Scientist: How does a nanobody grip a patch of loops and helix ends that is mostly polar, with several acidic side chains and little hydrophobic surface? The site belongs to a saposin B-type domain-containing protein from Rhabditomorpha.

The target sequence is: MNFKLLLAVVAFAALFSASEANFLECEMCEMSVRVVVPMLGQDTENIEKAVDDECKKEFHKIPFASQECKNFVNSKLDPIIKELEGGTAPKDVCKKLSMC

The starting nanobody is: QVQLQESGGGLVQPGGSLRLSCAASGFTFSKYKISWVRQAPGEGREWVSRIGGSGGSTYYADSVKGRFTIARDNVKNTLYLLMDSLKSDDTAVYYCARGLFGENNVDKFQYWGQGTQVTVSS

Backbone model:
Amino acid sequence: MNFKLLLAVVAFAALFSASEANFLECEMCEMSVRVVVPMLGQDTENIEKAVDDECKKEFHKIPFASQECKNFVNSKLDPIIKELEGGTAPKDVCKKLSMC
Amino acid sequence: QVQLQESGGGLVQPGGSLRLSCAASGFTFSKYKISWVRQAPGEGREWVSRIGGSGGSTYYADSVKGRFTIARDNVKNTLYLLMDSLKSDDTAVYYCARGLFGENNVDKFQYWGQGTQVTVSS
């Protein structure tokens, strides 16, 4: 059922030697926004766990998804939380952070 | 339904101490950052202090650092503010508040208590 997503990710990975692309960054950012919005005001640790859990669930068919999700949470999630806490509209966060 | 109820306010002399309490219900208290905010007569609301859900992180406005201590009891679902070395400038209605943030922006807080009056006068 995720064949088109997998093909898009694989095709983008084949171009990864162009070096600066993150194939899943936009999709992981948008998933993160959906998870974070209802959790605003909770401790960051709770939000990080929830995003990591949803990331592993949503991207389970991607090779090395567990590590990629962990890497995303550790390096990219804090800016997303800060934008939402600052009042940036959810639909604008990922573009503002240049992840989409 | 989220409910916050402050208590423990009163009249106190300068240099005195007071402990405020905030009873919380209607949400999983231990998951949420909670703040104290105050409003002096005729003034806007001023963020005072914040504590993380687990109690490990505490933050204070410069005007109260070293004099006020925030704490929480996650078994009793109660937030506390211990106020020492009180000054006339501390006279205000004190609120506990929960919002979208761990930040100091009172305009973003969604849930407020009714407030408790603290009056510091000689």
């Amino acid at each position: 059922m995720n064949f088109k997503l997998l093909l898009a990710v694989v095709a983008f990975a084949a171009l990864f030697s162009a070096s600066e692309a993150n194939f899943l960054e936009c999709e992981m950012c948008e998933m993160s926004v959906r998870v974070v919005v209802p959790m605003l005001g909770q401790d960051t640790e709770n939000i990080e766990k929830a995003v990591d859990d949803e990331c592993k669930k949503e991207f389970h068919k991607i090779p090395f998804a567990s590590q990629e999700c962990k890497n995303f949470v550790n390096s990219k999630l804090d800016p997303i939380i800060k934008e939402l806490e600052g009042g940036t509209a959810p639909k604008d966060v990922c573009k503002k952070l240049s992840m989409c | 339904q989220v409910q916050l109820q402050e208590s423990g306010g009163g009249l106190v002399q300068p240099g005195g101490s007071l402990r405020l309490s905030c009873a919380a219900s209607g949400f999983t208290f231990s998951k949420y950052k909670i703040s104290w905010v105050r409003q002096a007569p005729g003034e806007g609301r001023e963020w005072v202090s914040r504590i993380g859900g687990s109690g490990g992180s505490t933050y204070y406005a410069d005007s109260v650092k070293g004099r006020f201590t925030i704490a929480r009891d996650n078994v009793k679902n109660t937030l506390y503010l211990l106020m020492d070395s009180l000054k006339s400038d501390d006279t205000a209605v004190y609120y506990c508040a929960r919002g979208l943030f761990g930040e100091n922006n009172v305009d973003k807080f969604q849930y407020w208590g009714q407030g408790t009056q603290v009056t510091v006068s000689s």

Colleague: Every structure and outcome here is predicted, with no measurements involved. Numbering runs sequentially along each chain, not by an antibody scheme.

Scientist: In the binder's CDR3, does leucine 100 to valine with lysine 108 to arginine make association less stable?

Colleague: No, predicted association becomes more stable, and both changes carry forward. Val100 rests against target Leu40, as leucine did. Lys108 had no steady partner, whereas Arg108 hydrogen-bonds to the backbone of target Gly86. That bond may explain the gain, though neither change is tested alone.

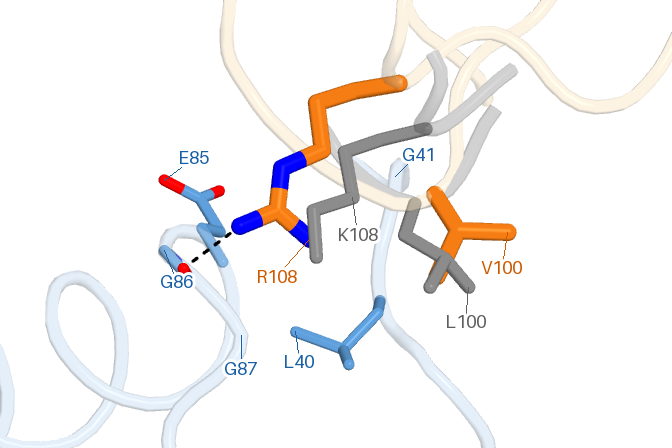
Leucine 100 to valine and lysine 108 to arginine, old side chains gray and new orange, with target residues including Leu40 and Gly86 in blue. Throughout, dashed lines are the polar contacts of just the one model drawn; some don't hold up in repeat predictions, and the text doesn't count them.

Scientist: I need to at least match the best design so far. Does serine 54 to arginine clear that bar?

Colleague: Yes, it is predicted to match it, but Ser54 stays. Either residue bonds to target Asp43 through its backbone, and the added charge finds no partner.

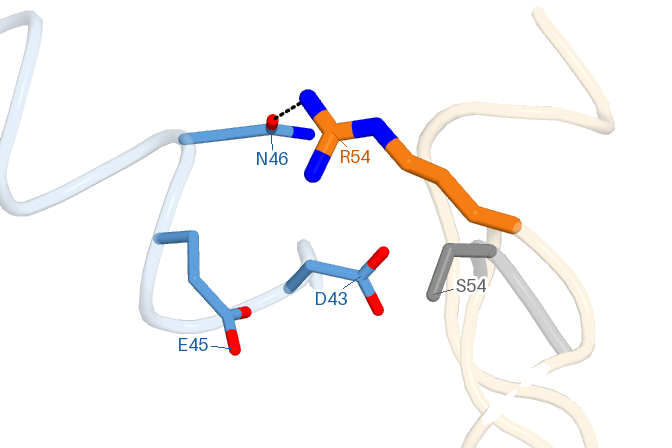
Serine 54 to arginine, with target Asp43 and Glu45.

Scientist: Is tyrosine 32 to histidine with glycine 52 to tyrosine bad news for binding?

Colleague: Yes, very bad in the prediction, which cannot place the binder reliably. Tyr32 lay against target Gly41 and Gln42, hydrogen-bonding to the latter, while Gly52 grazed target Asp43. A smaller ring at 32 or crowding at 52 could be responsible.

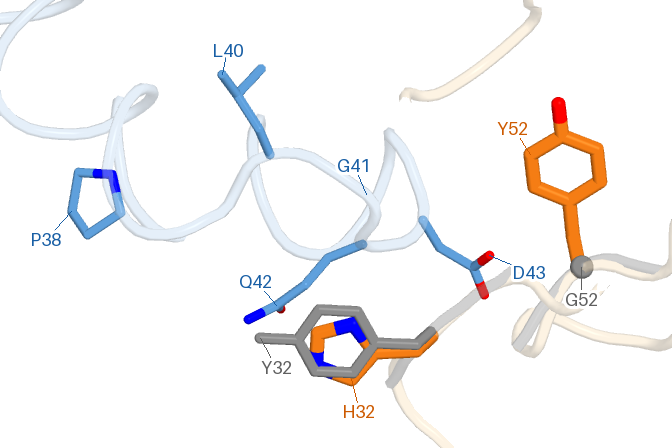
Tyrosine 32 to histidine and glycine 52 to tyrosine, overlaid on the earlier pose, with target Gly41, Gln42 and Asp43.

Scientist: Rank lysine 31 to serine with tyrosine 32 to threonine against the best design so far.

Colleague: The existing design is predicted to bind far more strongly, and the variant has no dependable pose. Both original residues lean on target Gln42, so shortening them probably strips away that support.

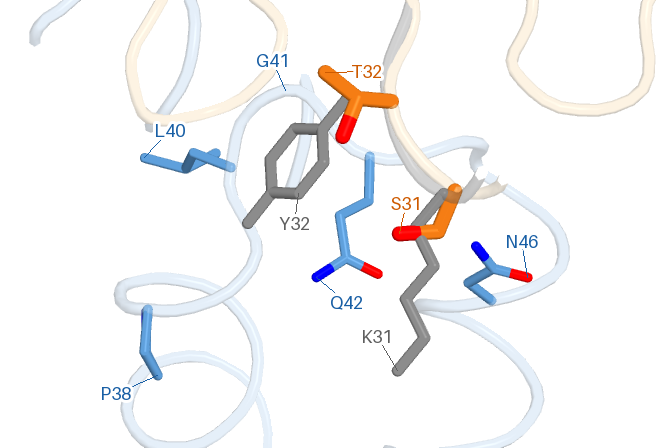
Lysine 31 to serine and tyrosine 32 to threonine, overlaid on the earlier pose, with target Gly41 and Gln42.

Scientist: True or false: glycine 99 to arginine changes binding very little.

Colleague: False; predicted binding deteriorates sharply, and the placement becomes uncertain. Gly99 only brushed target Leu40 and Gly41. Perhaps CDR3 needs glycine's small size or flexibility here.

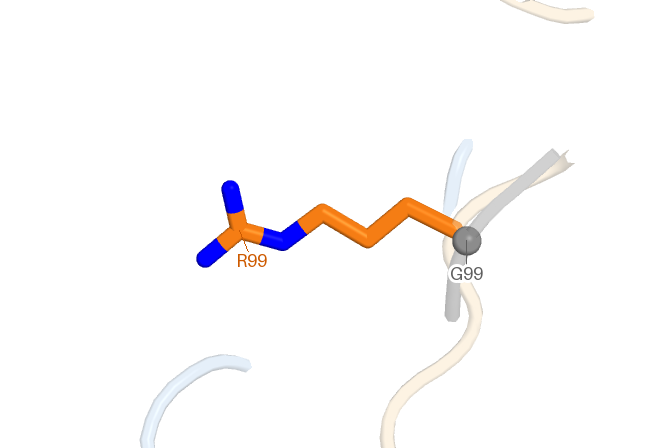
Glycine 99 to arginine, with no target residue close enough to draw.

Scientist: Does lysine 31 to arginine destabilize the complex?

Colleague: Yes, greatly in the prediction, leaving no reliable pose. Lys31 lay against target Gln42 and shared a backbone hydrogen bond with target Asp43. Arginine keeps the charge and could do both, so the contacts don't explain this.

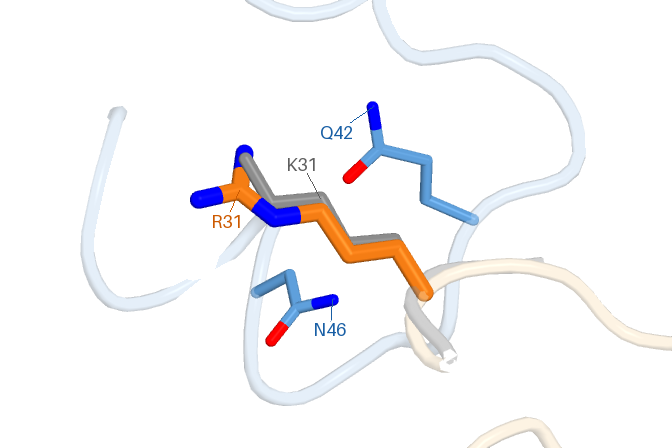
Lysine 31 to arginine, with target Gln42 and Asn46.

Scientist: Does serine 30 to arginine with glycine 53 to asparagine at least equal the best design so far?

Colleague: No, it is predicted to fall far short, with no settled placement. Ser30 hardly reached target Asp43, but the backbone of Gly53 bonded to it. A side chain at 53 might disturb that close approach.

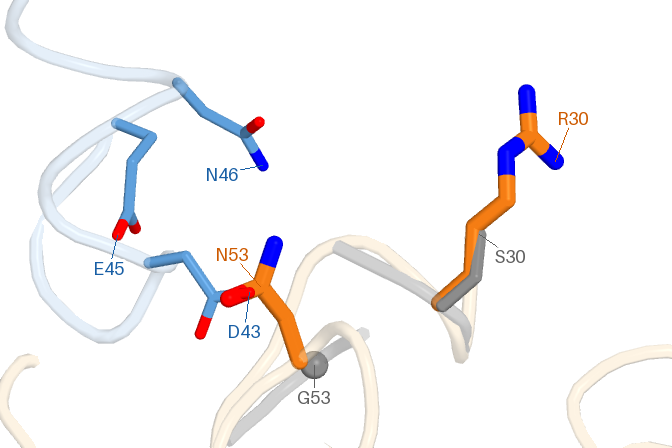
Serine 30 to arginine and glycine 53 to asparagine, overlaid on the earlier pose, with target Asp43 and Glu45.

Scientist: Is lysine 31 to arginine with arginine 108 to lysine bad news?

Colleague: Yes, predicted binding is much weaker and the pose unclear. The swap preserves charge, but repeats a change that was costly alone and removes the arginine that reached target Gly86.

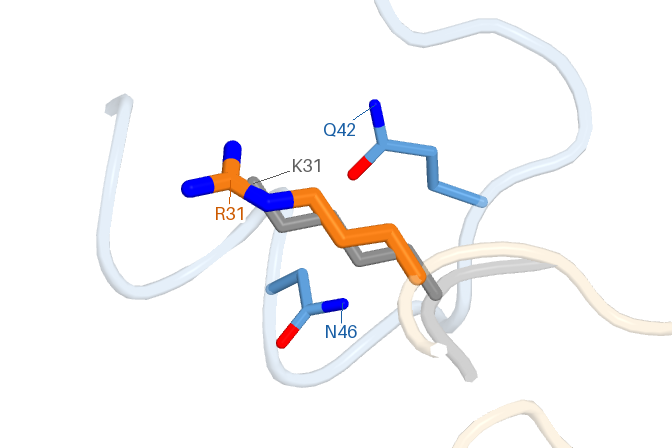
Lysine 31 to arginine, with target Gln42 and Asn46.

Scientist: Which binds more strongly, the best design so far or lysine 31 to serine with lysine 33 to asparagine?

Colleague: The existing design, by a wide predicted margin. Lys33 shared a backbone bond with target Gly41, touched Gln42 and formed a salt bridge with Glu85. Neutral asparagine cannot replace that bridge, which may contribute, but the variant's own contacts are uncertain.

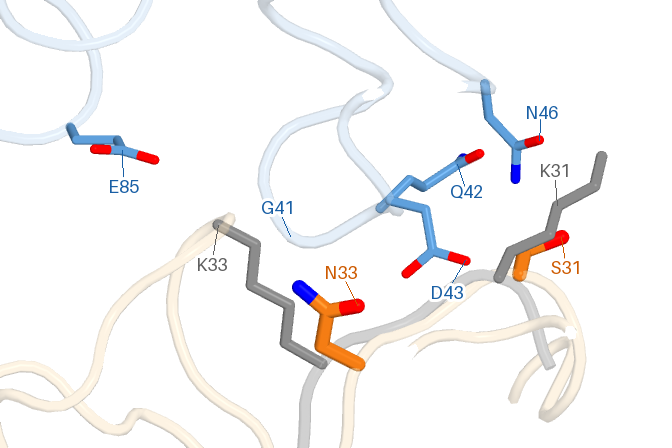
Lysine 31 to serine and lysine 33 to asparagine, with target Gln42 and Glu85.

Scientist: True or false: phenylalanine 101 to glycine makes little difference.

Colleague: False; predicted binding improves, and Gly101 is kept. The ring rested on target Leu40 and Glu85, whereas glycine just grazes Glu85. Meanwhile binder Arg108 shifts from the backbone of target Gly86 to that of Leu84 and Glu85. Removing the ring may let arginine settle against this helix end, where carbonyl oxygens suit a positive hydrogen-bond donor.

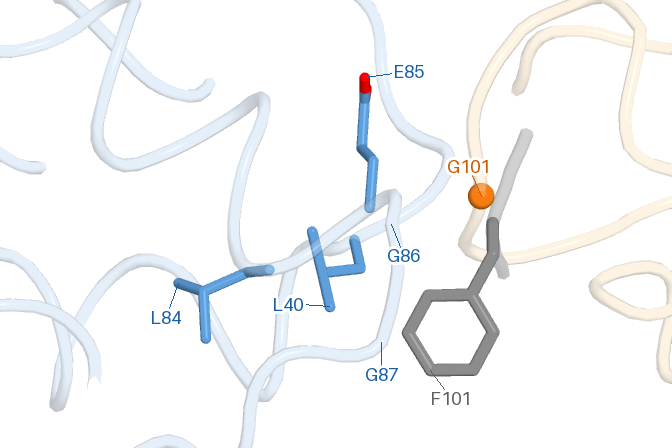
Phenylalanine 101 to glycine, with target Leu40, Leu84 and Glu85.

Scientist: Does glycine 101 to asparagine with arginine 108 to serine make association less stable?

Colleague: Yes, far less stable, as modelled. Asn101 makes fuller contact with target Glu85, but Ser108 has no steady partner. Serine is probably too short to reach the backbone that arginine held.

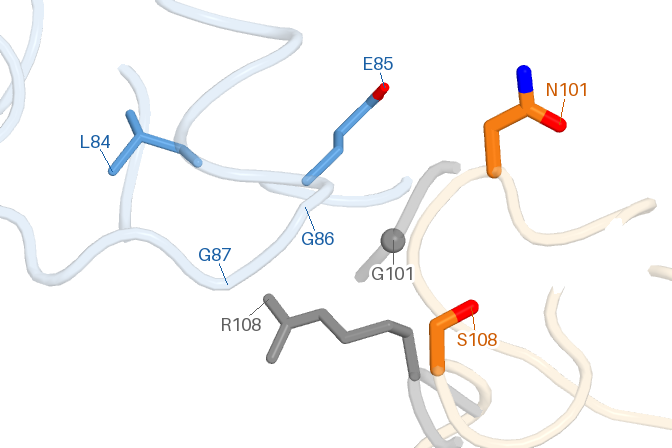
Glycine 101 to asparagine and arginine 108 to serine, with target Leu84 and Glu85.

Scientist: Does glycine 99 to valine with arginine 108 to tyrosine meet the current bar?

Colleague: No, its predicted binding falls far short. Val99 only skims target Gly41, and Tyr108 lies against target Gly86 without arginine's hydrogen bonds. Binder Glu103 also comes near target Glu85, possibly adding repulsion.

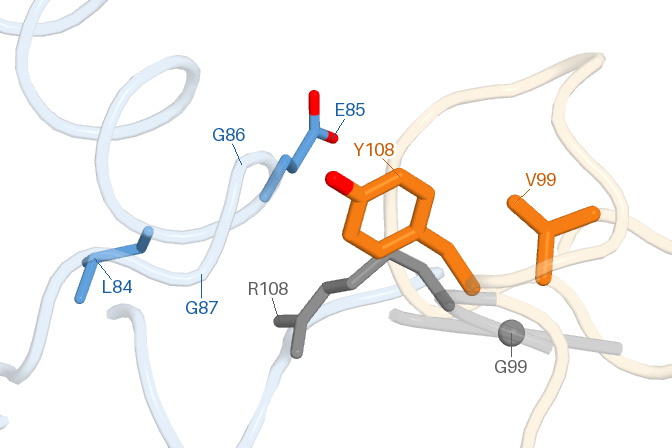
Glycine 99 to valine and arginine 108 to tyrosine, with target Glu85 and Gly86.

Scientist: Is glycine 53 to lysine with arginine 108 to lysine bad for binding?

Colleague: Yes, the predicted loss is large, with no trustworthy pose. The original residues bonded to target Asp43 and to the backbone of Leu84 and Glu85, so both sides of the interface may suffer.

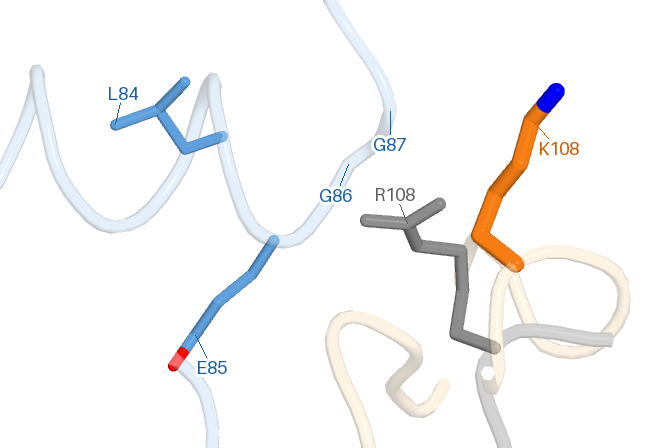
Arginine 108 to lysine, with target Leu84 and Glu85.

Scientist: Rank lysine 33 to glutamine with glycine 101 to histidine against the best design so far.

Colleague: The existing design is expected to bind much more strongly; the variant cannot be placed with confidence. Glutamine lacks the charge that paired with target Glu85, and histidine returns a ring to a position where removing one helped. Either could matter.

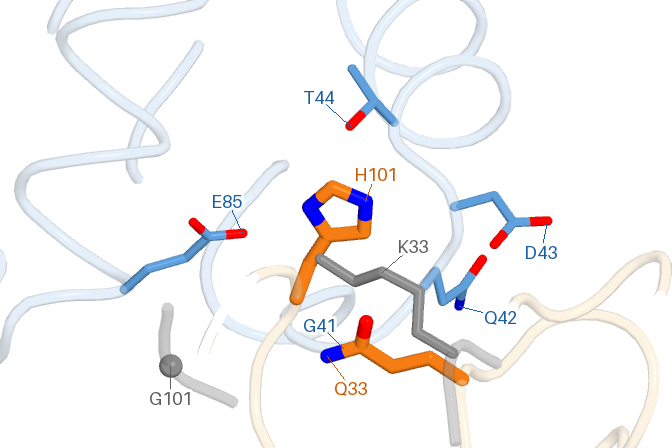
Lysine 33 to glutamine and glycine 101 to histidine, with target Gln42 and Glu85.

Scientist: True or false: glycine 52 to serine with serine 54 to asparagine leaves binding much the same.

Colleague: False; computed binding improves, and both changes carry forward. Ser52 brushes target Asp43, as glycine did. Asn54 keeps the backbone bond to Asp43 and adds a hydrogen bond to target Glu45. An amide donating to a carboxylate is a plausible cause, though Ser52 may contribute.

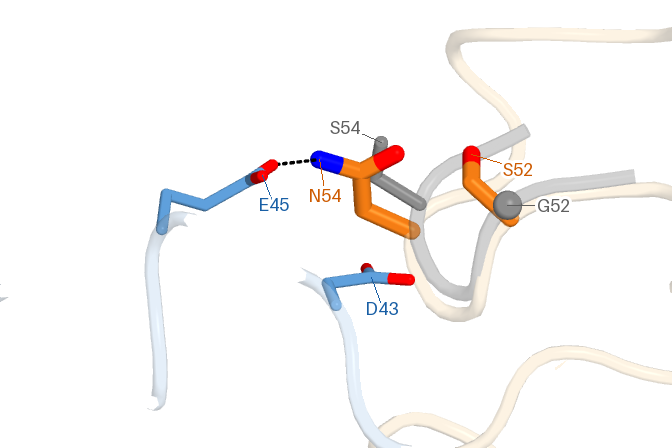
Glycine 52 to serine and serine 54 to asparagine, with target Asp43 and Glu45.

Scientist: Does glycine 102 to tyrosine with arginine 108 to threonine loosen the association?

Colleague: Yes, it is predicted to be less stable. Gly102 grazed target Glu85, while Tyr102 rests on target Lys82. That apparently fails to offset the hydrogen bonds lost with Thr108, which scarcely reaches Glu85.

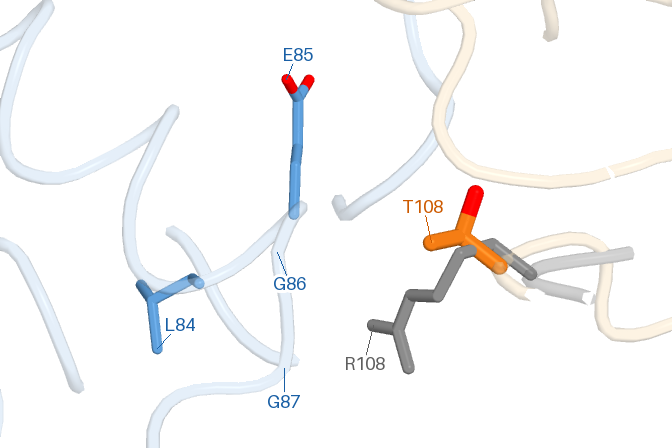
Arginine 108 to threonine, with target Leu84 and Glu85.

Scientist: Is glycine 53 to phenylalanine with asparagine 54 to isoleucine at least as good as the best design so far?

Colleague: No, it falls far short in the prediction and has no clear pose. Isoleucine's side chain cannot hydrogen-bond to target Glu45, and two greasy groups probably fit poorly beside target Asp43.

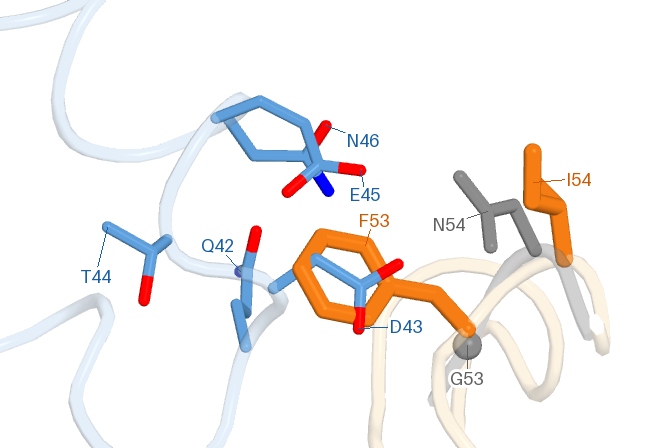
Glycine 53 to phenylalanine and asparagine 54 to isoleucine, overlaid on the earlier pose, with target Asp43 and Glu45.

Scientist: Is lysine 31 to arginine with lysine 33 to leucine bad news?

Colleague: Yes, predicted binding weakens. Leu33 keeps the backbone bond to target Gly41 but loses the Glu85 salt bridge, a likely cost. Binder Val100 leaves target Leu40 for Glu85 and gains a backbone bond with Gly41. Arg31 retains lysine's contacts in this round, so its larger penalty alone remains unexplained.

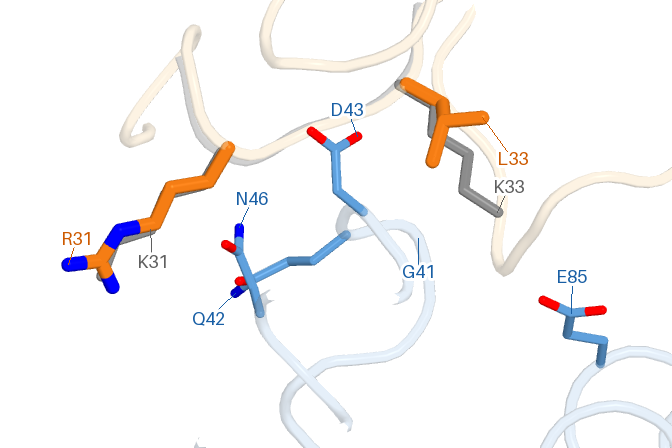
Lysine 31 to arginine and lysine 33 to leucine, with target Gly41, Gln42 and Glu85.

Scientist: True or false: glycine 53 to threonine hardly affects binding.

Colleague: False; modelled binding deteriorates severely, with no convincing placement. Every variant replacing Gly53 fares similarly, suggesting that its backbone bond to target Asp43 needs glycine's compactness or backbone angles.

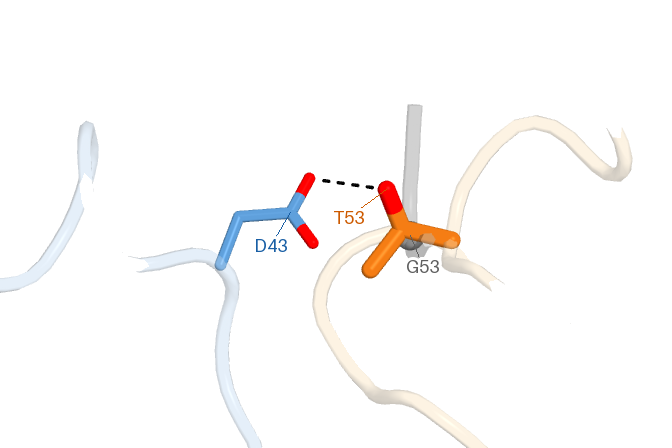
Glycine 53 to threonine, with target Asp43.

Scientist: Which design is best overall?

Colleague: The one carrying Ser52, Asn54, Val100, Gly101 and Arg108. It is predicted to bind far better than the start, with moderate confidence in its interface.

Its sequence is: QVQLQESGGGLVQPGGSLRLSCAASGFTFSKYKISWVRQAPGEGREWVSRISGNGGSTYYADSVKGRFTIARDNVKNTLYLLMDSLKSDDTAVYYCARGVGGENNVDRFQYWGQGTQVTVSS

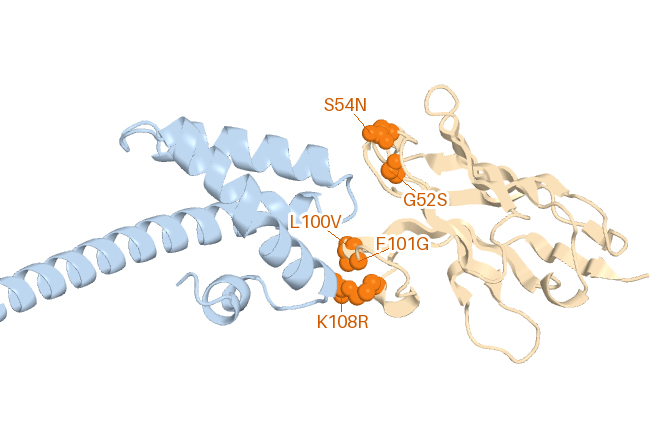
The whole final complex, target pale blue and binder pale orange, with side chains that differ from the start as orange spheres.

Scientist: So what does this target want from a binder?

Colleague: The predictions favor a largely polar grip on two regions. Along the target's Leu40 to Glu45 stretch, they favor Lys31, Tyr32 and Lys33 in CDR1 around target Gln42, Gly53 in CDR2 beside target Asp43, and an amide at 54 for target Glu45, tested only alongside Ser52. Binder Val100 supplies hydrophobic contact with target Leu40.

At the helix end around target Glu85, they favor well-placed positive groups: binder Lys33 for the carboxylate and Arg108 for the backbone. Binder Glu103 pairs with target Lys82 but sits near Glu85, and its value is untested.

They argue against replacing Gly53 or Gly99, putting a ring at 101, or treating lysine and arginine as interchangeable. Extra positive charge alone is not enough on this acidic patch; it appears to need a partner within reach.